# Design review of a minibinder against a DUF4158 protein

The target was a DUF4158 domain-containing protein from Actinomycetes, possibly represented here by a single domain.

Target sequence: MSEKMFSEEQLEQLRSFPEISADELIRYFTPTSADVAFVDPGRGRRSVDQLGMLVQLCTLPWLGFVPDDVASAPPAAVARVAERLGVSPAALSLYGHRAQTRSDHLGQVAKYLEWQTAPAGSRAGTVPAGSGDGA

Starting minibinder, 92 residues: SPVTKEELKKLLIKILKVMEKKRKNNEPIDLDEIIKVFEKDLHFEVTEEVIDILVELTIENAGKYGPNAMIVMRLLKRILKVAKERQEEEQQ

Co-folded model of the target and the binder:
């Protein structure tokens, strides 16, 4: 009757960052100059927020979602992103304390990536471009 | 009891439709909603053969709904491997 397929530990595992392969690291955590300009629009966005947003931007095409604990992203991935921004990877530990801010950033990232309209085979198109039946 | 390829295809299509709805709304994949589909419809033993068949079906069907097969395949393999581990623990 109430037997769950997944334990709470297993659900937490599924919601967390998986281990990242070398191929995935290069494929997904190599932000472009346009990506960097997007997270740093010249309006004084803090380095912590730039880094957090760019980690989310790279994660979304990799996983199709972004784990809530963005700061737990694989260290090698964070290092690559931080280097492209010219910021310390340690700054990520300060990111994501407010769920609404993290959620707002993710919404902006999804819009930037054209998540709903990206053609198959592009970086943004690595997530299935589908919609449900009956709107 | 053994699952048929047709049953796996039906499960895959439900998941692809959930993902398509999120795309229309410019939203990331809703992992919890996908897990709920599995919890409702996964009533079979998860073996490596089942996982391999699902991968094959994803390649065959993702293009019809516009989903990126790599993301779907990676996500579904991960979920099924965890489900398999749970089933093996319960057999002890």
């Amino acid at each position: 009757m109430s037997e769950k397929m997944f334990s709470e530990e297993q659900l937490e595992q599924l919601r967390s960052f998986p281990e990242i392969s070398a191929d995935e690291l290069i494929r997904y955590f190599t932000p472009t100059s346009a990506d960097v300009a997007f997270v740093d629009p010249g309006r004084g966005r803090r380095s912590v927020d730039q880094l957090g947003m760019l980690v989310q931007l790279c994660t979304l095409p990799w996983l199709g979602f972004v784990p809530d604990d963005v700061a737990s992203a694989p260290p090698a991935a964070v290092a690559r992103v931080a280097e492209r921004l010219g910021v310390s990877p340690a700054a990520l530990s300060l990111y994501g304390h407010r769920a609404q801010t993290r959620s707002d950033h993710l919404g902006q990232v999804a819009k930037y990536l054209e998540w709903q309209t990206a053609p198959a085979g592009s970086r943004a198109g690595t997530v299935p471009a589908g919609s449900g039946d009956g709107a | 009891s053994p699952v048929t390829k047709e049953e796996l295809k039906k499960l895959l299509i439900k998941i692809l439709k959930v993902m398509e709805k999120k795309r229309k709304n410019n939203e990331p994949i809703d992992l919890d909603e996908i897990i709920k589909v599995f919890e409702k419809d996964l009533h079979f033993e998860v073996t490596e053969e089942v996982i391999d068949i699902l991968v094959e079906l994803t390649i065959e069907n993702a293009g019809k709904y516009g989903p990126n097969a790599m993301i779907v395949m990676r996500l579904l393999k991960r979920i099924l491997k965890v489900a398999k581990e749970r089933q093996e623990e319960e057999q002890q």

The site spanned the target's N-terminal region around Phe6, Leu14 and Arg15, a central patch from Leu60 to Phe65, and a loop around Trp115. All structures and binding effects reported here were computed predictions rather than measurements.

Each mutant was built from and compared with the current lead, initially the starting design. Changes always refer to the binder, and target residues are labelled as such.

## The rim along the target's C-terminal loop

Pro67Met/Asn68Val replaced a loop proline with no lasting contact and an asparagine hydrogen-bonded to the backbone of target Gly125 and Thr126. Predicted binding was compromised, and the mutant was dropped. The binder shifted, Met67 only grazed the target, and Val68 found no partner, so the lost hydrogen bonds may have contributed.

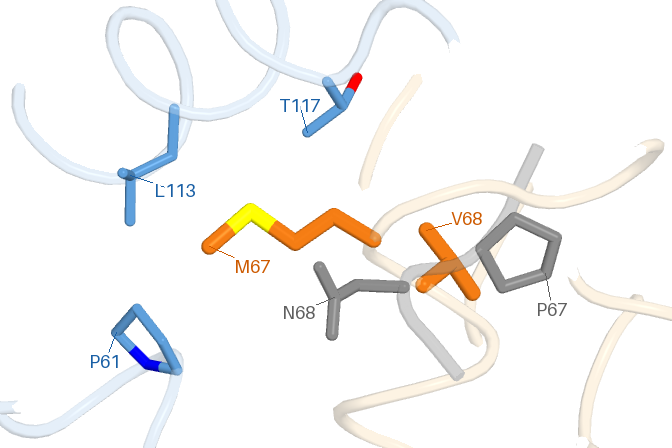
Pro67Met/Asn68Val near target Pro61, Leu113 and Thr117, with the old binder overlaid on the new pose, old side chains gray, new ones orange and target residues blue. In every panel, a dashed line is a polar contact in that particular model; the description keeps to bonds found in a majority of the models.

Glu20His/Asn26Asp changed an unengaged helix 1 glutamate and a loop asparagine that brushed target Ala110, Lys111, Trp115 and Gln116. The target was predicted to find this an essentially unchanged partner, and the current lead stayed. The pose shifted, but neither new residue held a contact, suggesting that little was traded.

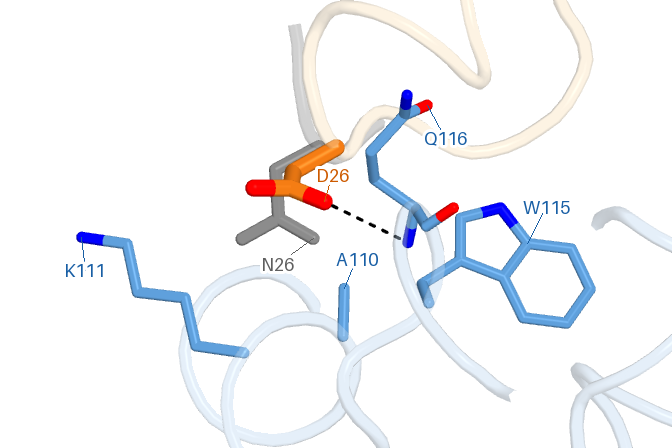
Asn26Asp with target Ala110, Lys111, Trp115 and Gln116.

Lys21Thr/Asn68Val altered a noncontacting helix 1 lysine and again removed the asparagine bonded to target Gly125 and Thr126. The complex was predicted to form far less readily, and neither change was kept. Neither new residue engaged, and the shifted binder lost its Pro28 contact with target Leu60. The contacts did not explain why this loss exceeded the earlier one.

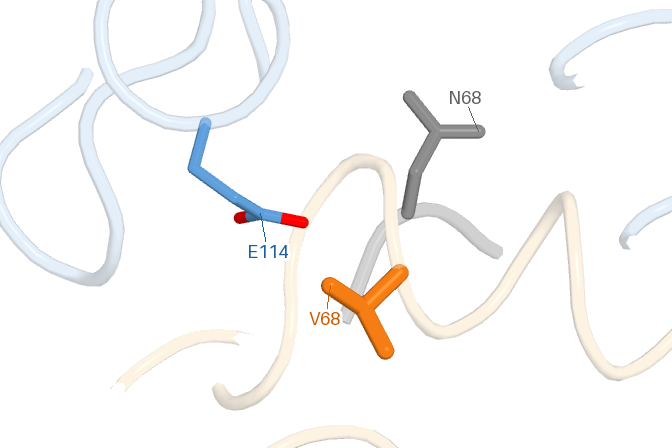
Asn68Val near target Glu114, with the old binder overlaid on the new pose.

Arg23His/Asn26Leu replaced a helix 1 arginine hydrogen-bonded to the backbone of target Gln116, along with the lightly touching Asn26. Predicted binding improved, making this the current lead. His23 preserved the hydrogen bond, while Leu26 rested against target Glu114. That added packing may have helped, although binder Arg74 lost its salt bridge to target Glu24.

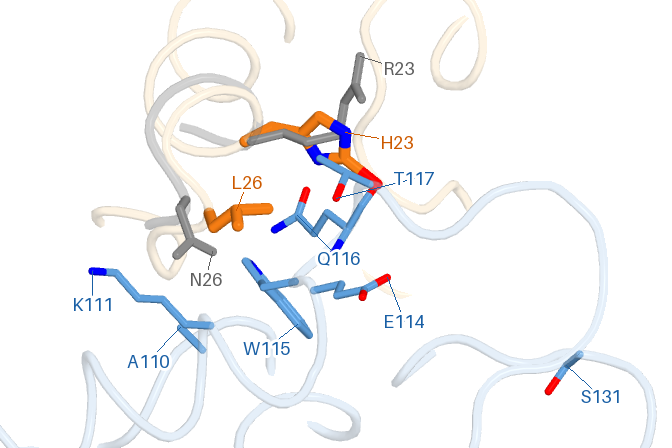
Arg23His/Asn26Leu with target residues including Glu114, Trp115 and Gln116.

## Helix 2 and the central patch

His23Arg/Leu31Phe/Pro67Val changed the histidine bonded to target Gln116, the unengaged proline, and a helix 2 leucine nestled against target Leu14, Arg15 and Phe65. The mutant was modelled as a looser partner and set aside. Arg23 still bonded to target Gln116 and Val67 brushed target Pro119, but Phe31 lost target Phe65. The ring may have fitted poorly, since neighboring binder Ile35 also left target Leu14.

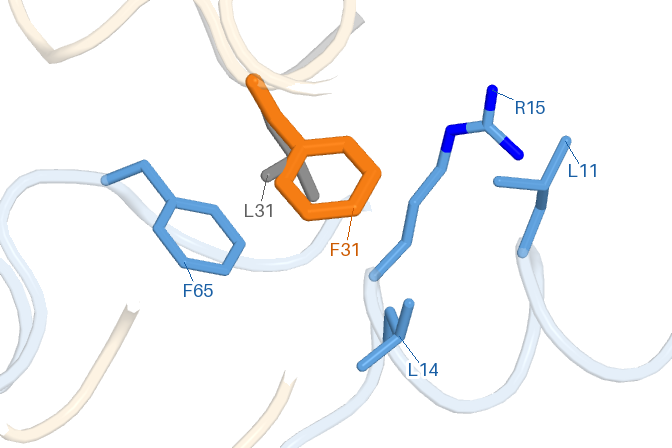
Leu31Phe with target Leu11, Leu14, Arg15 and Phe65.

Leu26Asn/Asp32Trp/Ile71Tyr replaced the leucine on target Glu114, a helix 2 aspartate paired with target Arg15, and a helix 4 isoleucine against target Pro61 and Trp115. The complex was expected to form far less readily, so the current lead stood. Asn26 scarcely touched the target. Both aromatics found packing, but the salt bridge disappeared and the binder shifted, breaking the backbone hydrogen bond from its Ile29 to target Gly64. Extra bulk possibly unseated it.

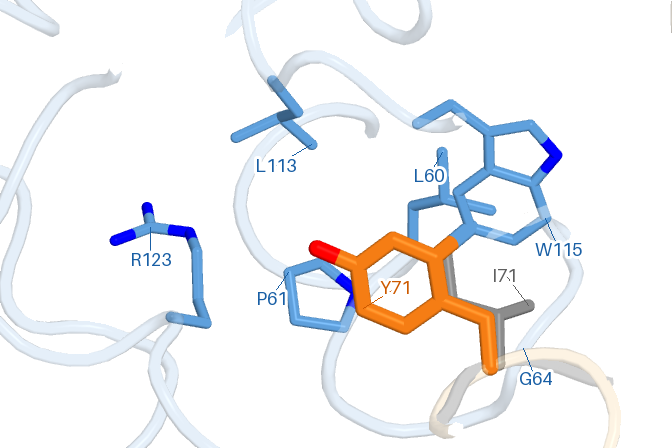
Ile71Tyr near target Leu60, Pro61, Gly64 and Trp115, with the old binder overlaid on the new pose.

Ile35Gln/Leu42Trp/Arg74Trp affected three contacting residues. Ile35 in helix 2 lay against target Phe6, Leu11 and Leu14, loop residue Leu42 met target Met5, and Arg74 in helix 4 hydrogen-bonded to target Tyr28 and Trp62. Predicted binding was severely compromised, and the mutant was discarded. No reliable pose emerged. A polar group on a hydrophobic patch and two bulky rings were all plausible causes.

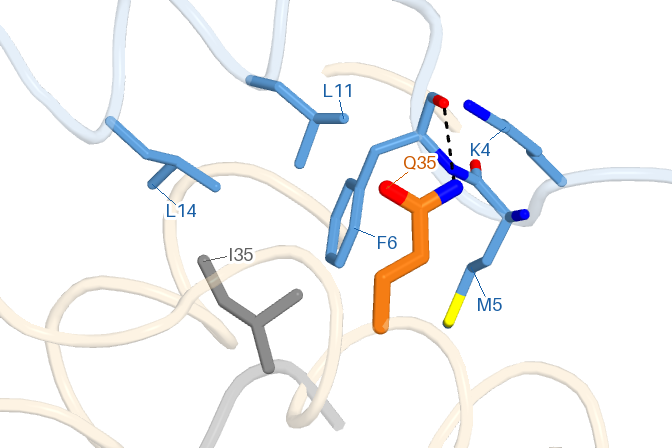
Ile35Gln with target Lys4, Met5, Phe6, Leu11 and Leu14.

Phe38Ile/Glu90Gly changed a helix 2 phenylalanine that grazed target Met5 and a helix 4 glutamate lying against the like-charged target Glu3. The target was predicted to find this a far looser partner, and it was not kept. Ile38 made the same light contact, Gly90 made none, and the pose shifted. Poorer internal packing or a glycine-weakened helix might have outweighed any relief of repulsion.

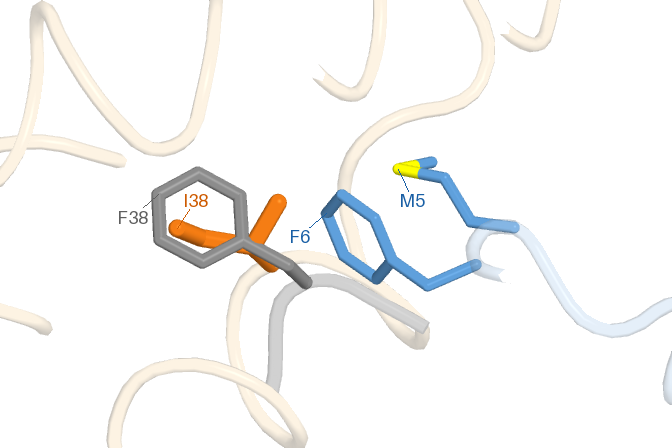
Phe38Ile with target Met5 and Phe6.

His23Arg/Ile29Tyr/Ile71Thr altered the histidine on target Gln116, the loop isoleucine bonded to target Gly64, and the isoleucine on target Pro61 and Trp115. The complex was predicted to form far less readily, leaving the current lead in place. The binder docked differently, with Arg23 and Tyr29 disengaged and Thr71 hydrogen-bonded to target Gly64 and Trp115. The new hydroxyl may have favored this other arrangement.

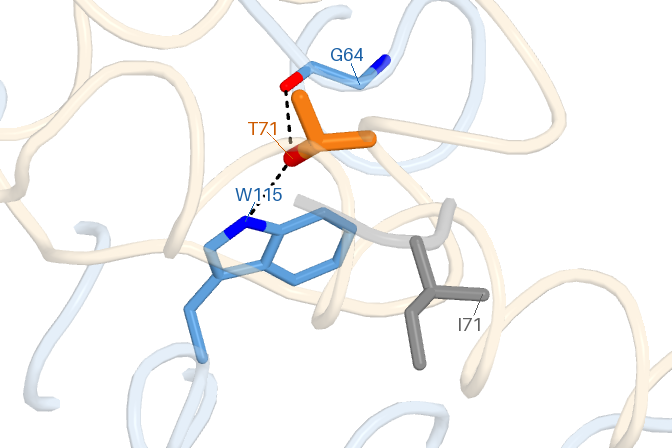
Ile71Thr near target Gly64 and Trp115, with the old binder overlaid on the new pose.

Glu27Ala/Asp32Leu replaced a loop glutamate whose backbone bonded to target Trp115 and the aspartate paired with target Arg15. Computed binding was greatly compromised, and both changes were dropped. The binder could not be placed with confidence. This second setback involving Asp32 suggested that its charge mattered, though neither mutant isolated it.

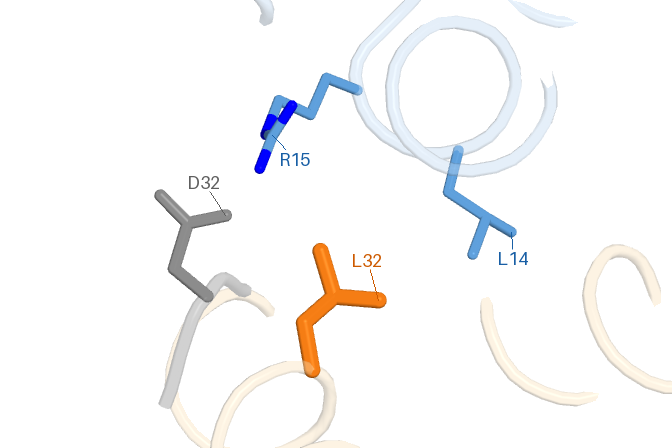
Asp32Leu near target Leu14 and Arg15, with the mutant overlaid on the earlier pose.

## Around target Trp115 and the N-terminal patch

His23Arg/Ile29Tyr/Asn68Asp revisited the residues on target Gln116 and Gly64, together with Asn68, which by now only brushed target Gln116. The mutant was predicted to be a tighter partner and became the current lead. Tyr29 kept the backbone bond and joined Arg23 against target Trp115, Asp68 held no contact, and binder Arg74 regained target Glu24. The added packing plausibly helped. Since the same changes at 23 and 29 had fared badly alongside Ile71Thr, their value apparently depended on keeping Ile71, adding Asp68, or both.

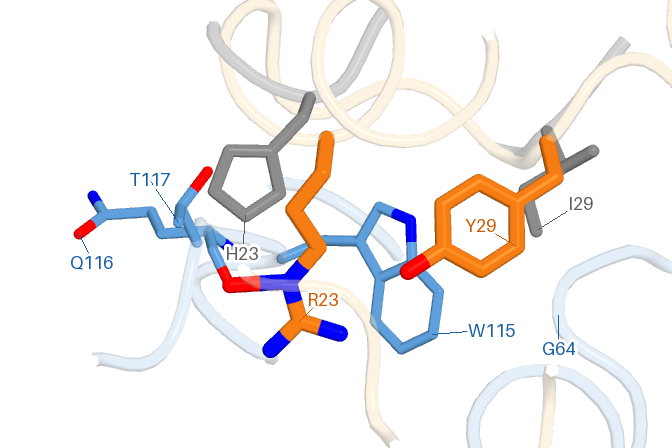
His23Arg/Ile29Tyr with target Gly64, Trp115, Gln116 and Thr117.

Lys24Tyr/Phe38Arg changed a noncontacting helix 1 lysine and the phenylalanine that skimmed target Met5. The complex was expected to form far less readily, and the mutant was rejected. There was no dependable pose to interpret, but another loss involving Phe38 hinted that it supported the binder's own fold.

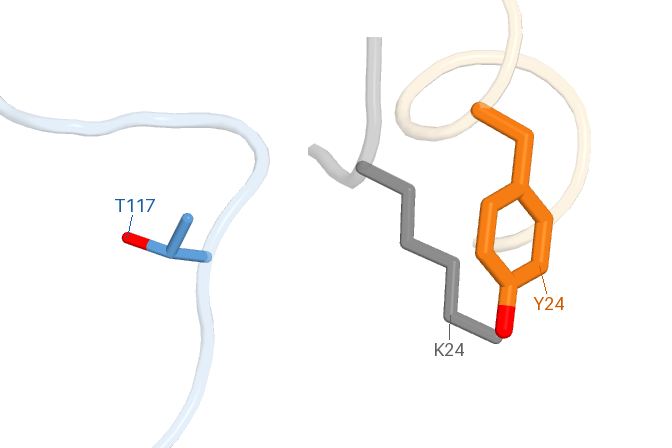
Lys24Tyr with target Thr117.

Arg23Lys/Ala83Gln replaced the arginine lying along target Trp115 to Thr117 and a helix 4 alanine against target Met5 and Phe6. Predicted binding was severely compromised, so the current lead remained. Lys23 lost its hold on the loop, Gln83 kept the alanine's partners, and binder Arg86 left target Gln10. Lysine may have been a poor substitute for the flat guanidinium group, or glutamine may have crowded the patch.

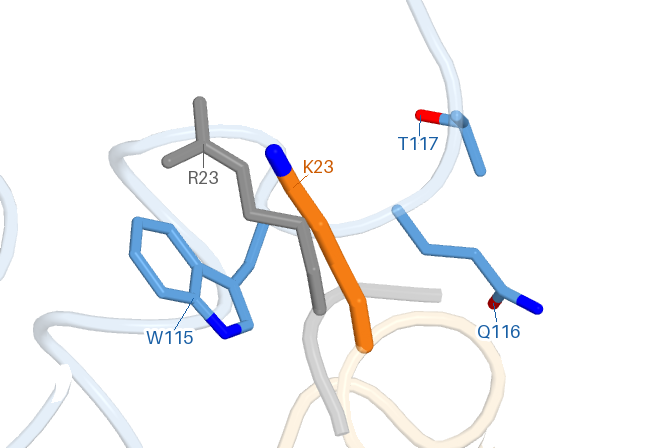
Arg23Lys with target Trp115, Gln116 and Thr117.

Leu75Ile/Arg86Lys changed two helix 4 residues that touched target Phe65 and Gln10, respectively. The mutant was modelled as a roughly unchanged partner and was not adopted. Ile75 merely grazed target Leu63, whereas Lys86 hydrogen-bonded to the backbone of target Lys4 and Met5, perhaps offsetting the lost packing.

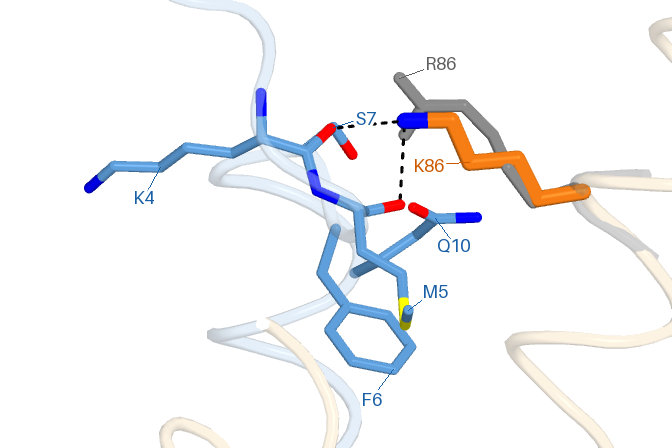
Arg86Lys with target Lys4, Met5, Phe6, Ser7 and Gln10.

Leu26Gly/Pro67Val replaced the loop leucine, now resting on target Glu114 to Gln116, and the unengaged proline. The complex was predicted to form more readily, and this became the current lead. Both new residues touched only lightly, while binder Ile71 gained target Leu63 and binder Arg86 lost target Gln10. Direct contacts did not explain the gain, though freer loops may have let the binder settle better.

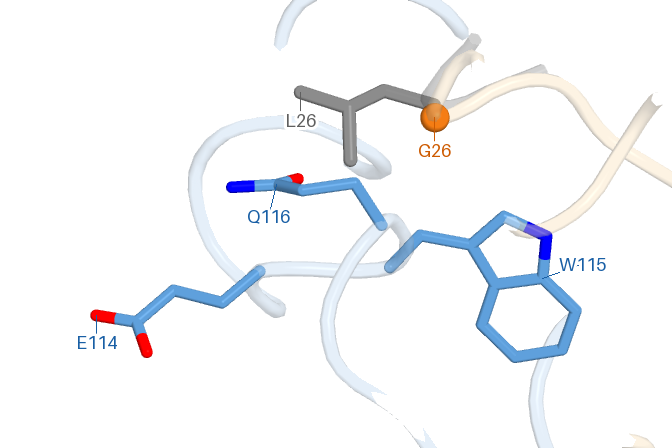
Leu26Gly with target Glu114, Trp115 and Gln116.

Gly66Ile/Val82Thr changed a loop glycine that brushed target Ala118 and Pro119 and a helix 4 valine against target Phe6, Gln10 and Leu14. Predicted binding was essentially untouched, and the current lead was retained. Ile66 met target Ala118 and Arg123, while binder Arg74 lost its packing with target Trp62. Thr82 kept the valine's partners, probably because the two are similar in shape.

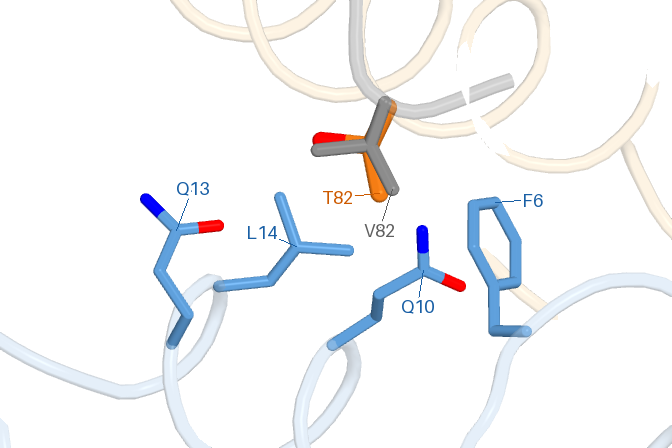
Val82Thr with target Phe6, Gln10, Gln13 and Leu14.

## The whole interface

The best design carried Asn26Gly/Ile29Tyr/Pro67Val/Asn68Asp relative to the start, with position 23 back at arginine. Its predicted binding was far better than the start's, and its interface was modelled with confidence.

Final sequence: SPVTKEELKKLLIKILKVMEKKRKNGEPYDLDEIIKVFEKDLHFEVTEEVIDILVELTIENAGKYGVDAMIVMRLLKRILKVAKERQEEEQQ

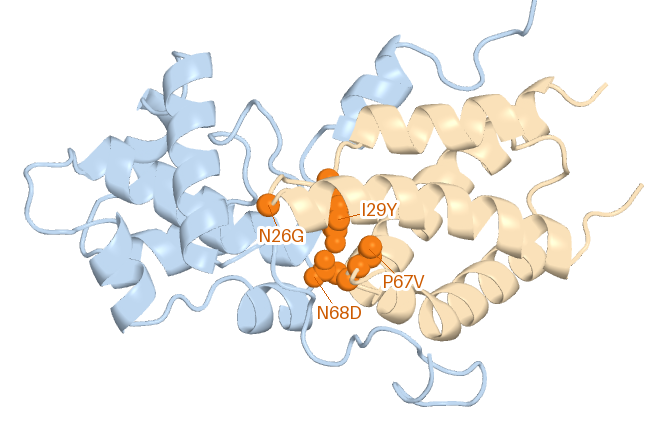
The final complex, with the target pale blue, the binder pale orange and side chains that differ from the start as orange spheres.

Because changes always came in groups, the preferences of single positions remained inferences. The predictions favored aliphatic binder residues at 31, 35, 42, 79, 82 and 83 over the hydrophobic surface around target Met5, Phe6 and Leu14. Charged binder residues bordered them: Asp32 paired with target Arg15, Arg74 paired with target Glu24, and Arg78 and Arg86 bonded to the target's backbone. Around target Gly64 and Trp115, the favored binder had Arg23, Tyr29 and Ile71, with backbone hydrogen bonds from positions 27 and 29.

Binder loop positions 26, 66 and 67 appeared the most open to variation, and threonine at 82 and lysine at 86 were tolerated. The predictions disfavored mutants that replaced Asp32, Phe38 or Ile71, as well as those carrying lysine at 23, glutamine at 35 or 83, valine at 68, or aromatic bulk at 31, 42 or 74.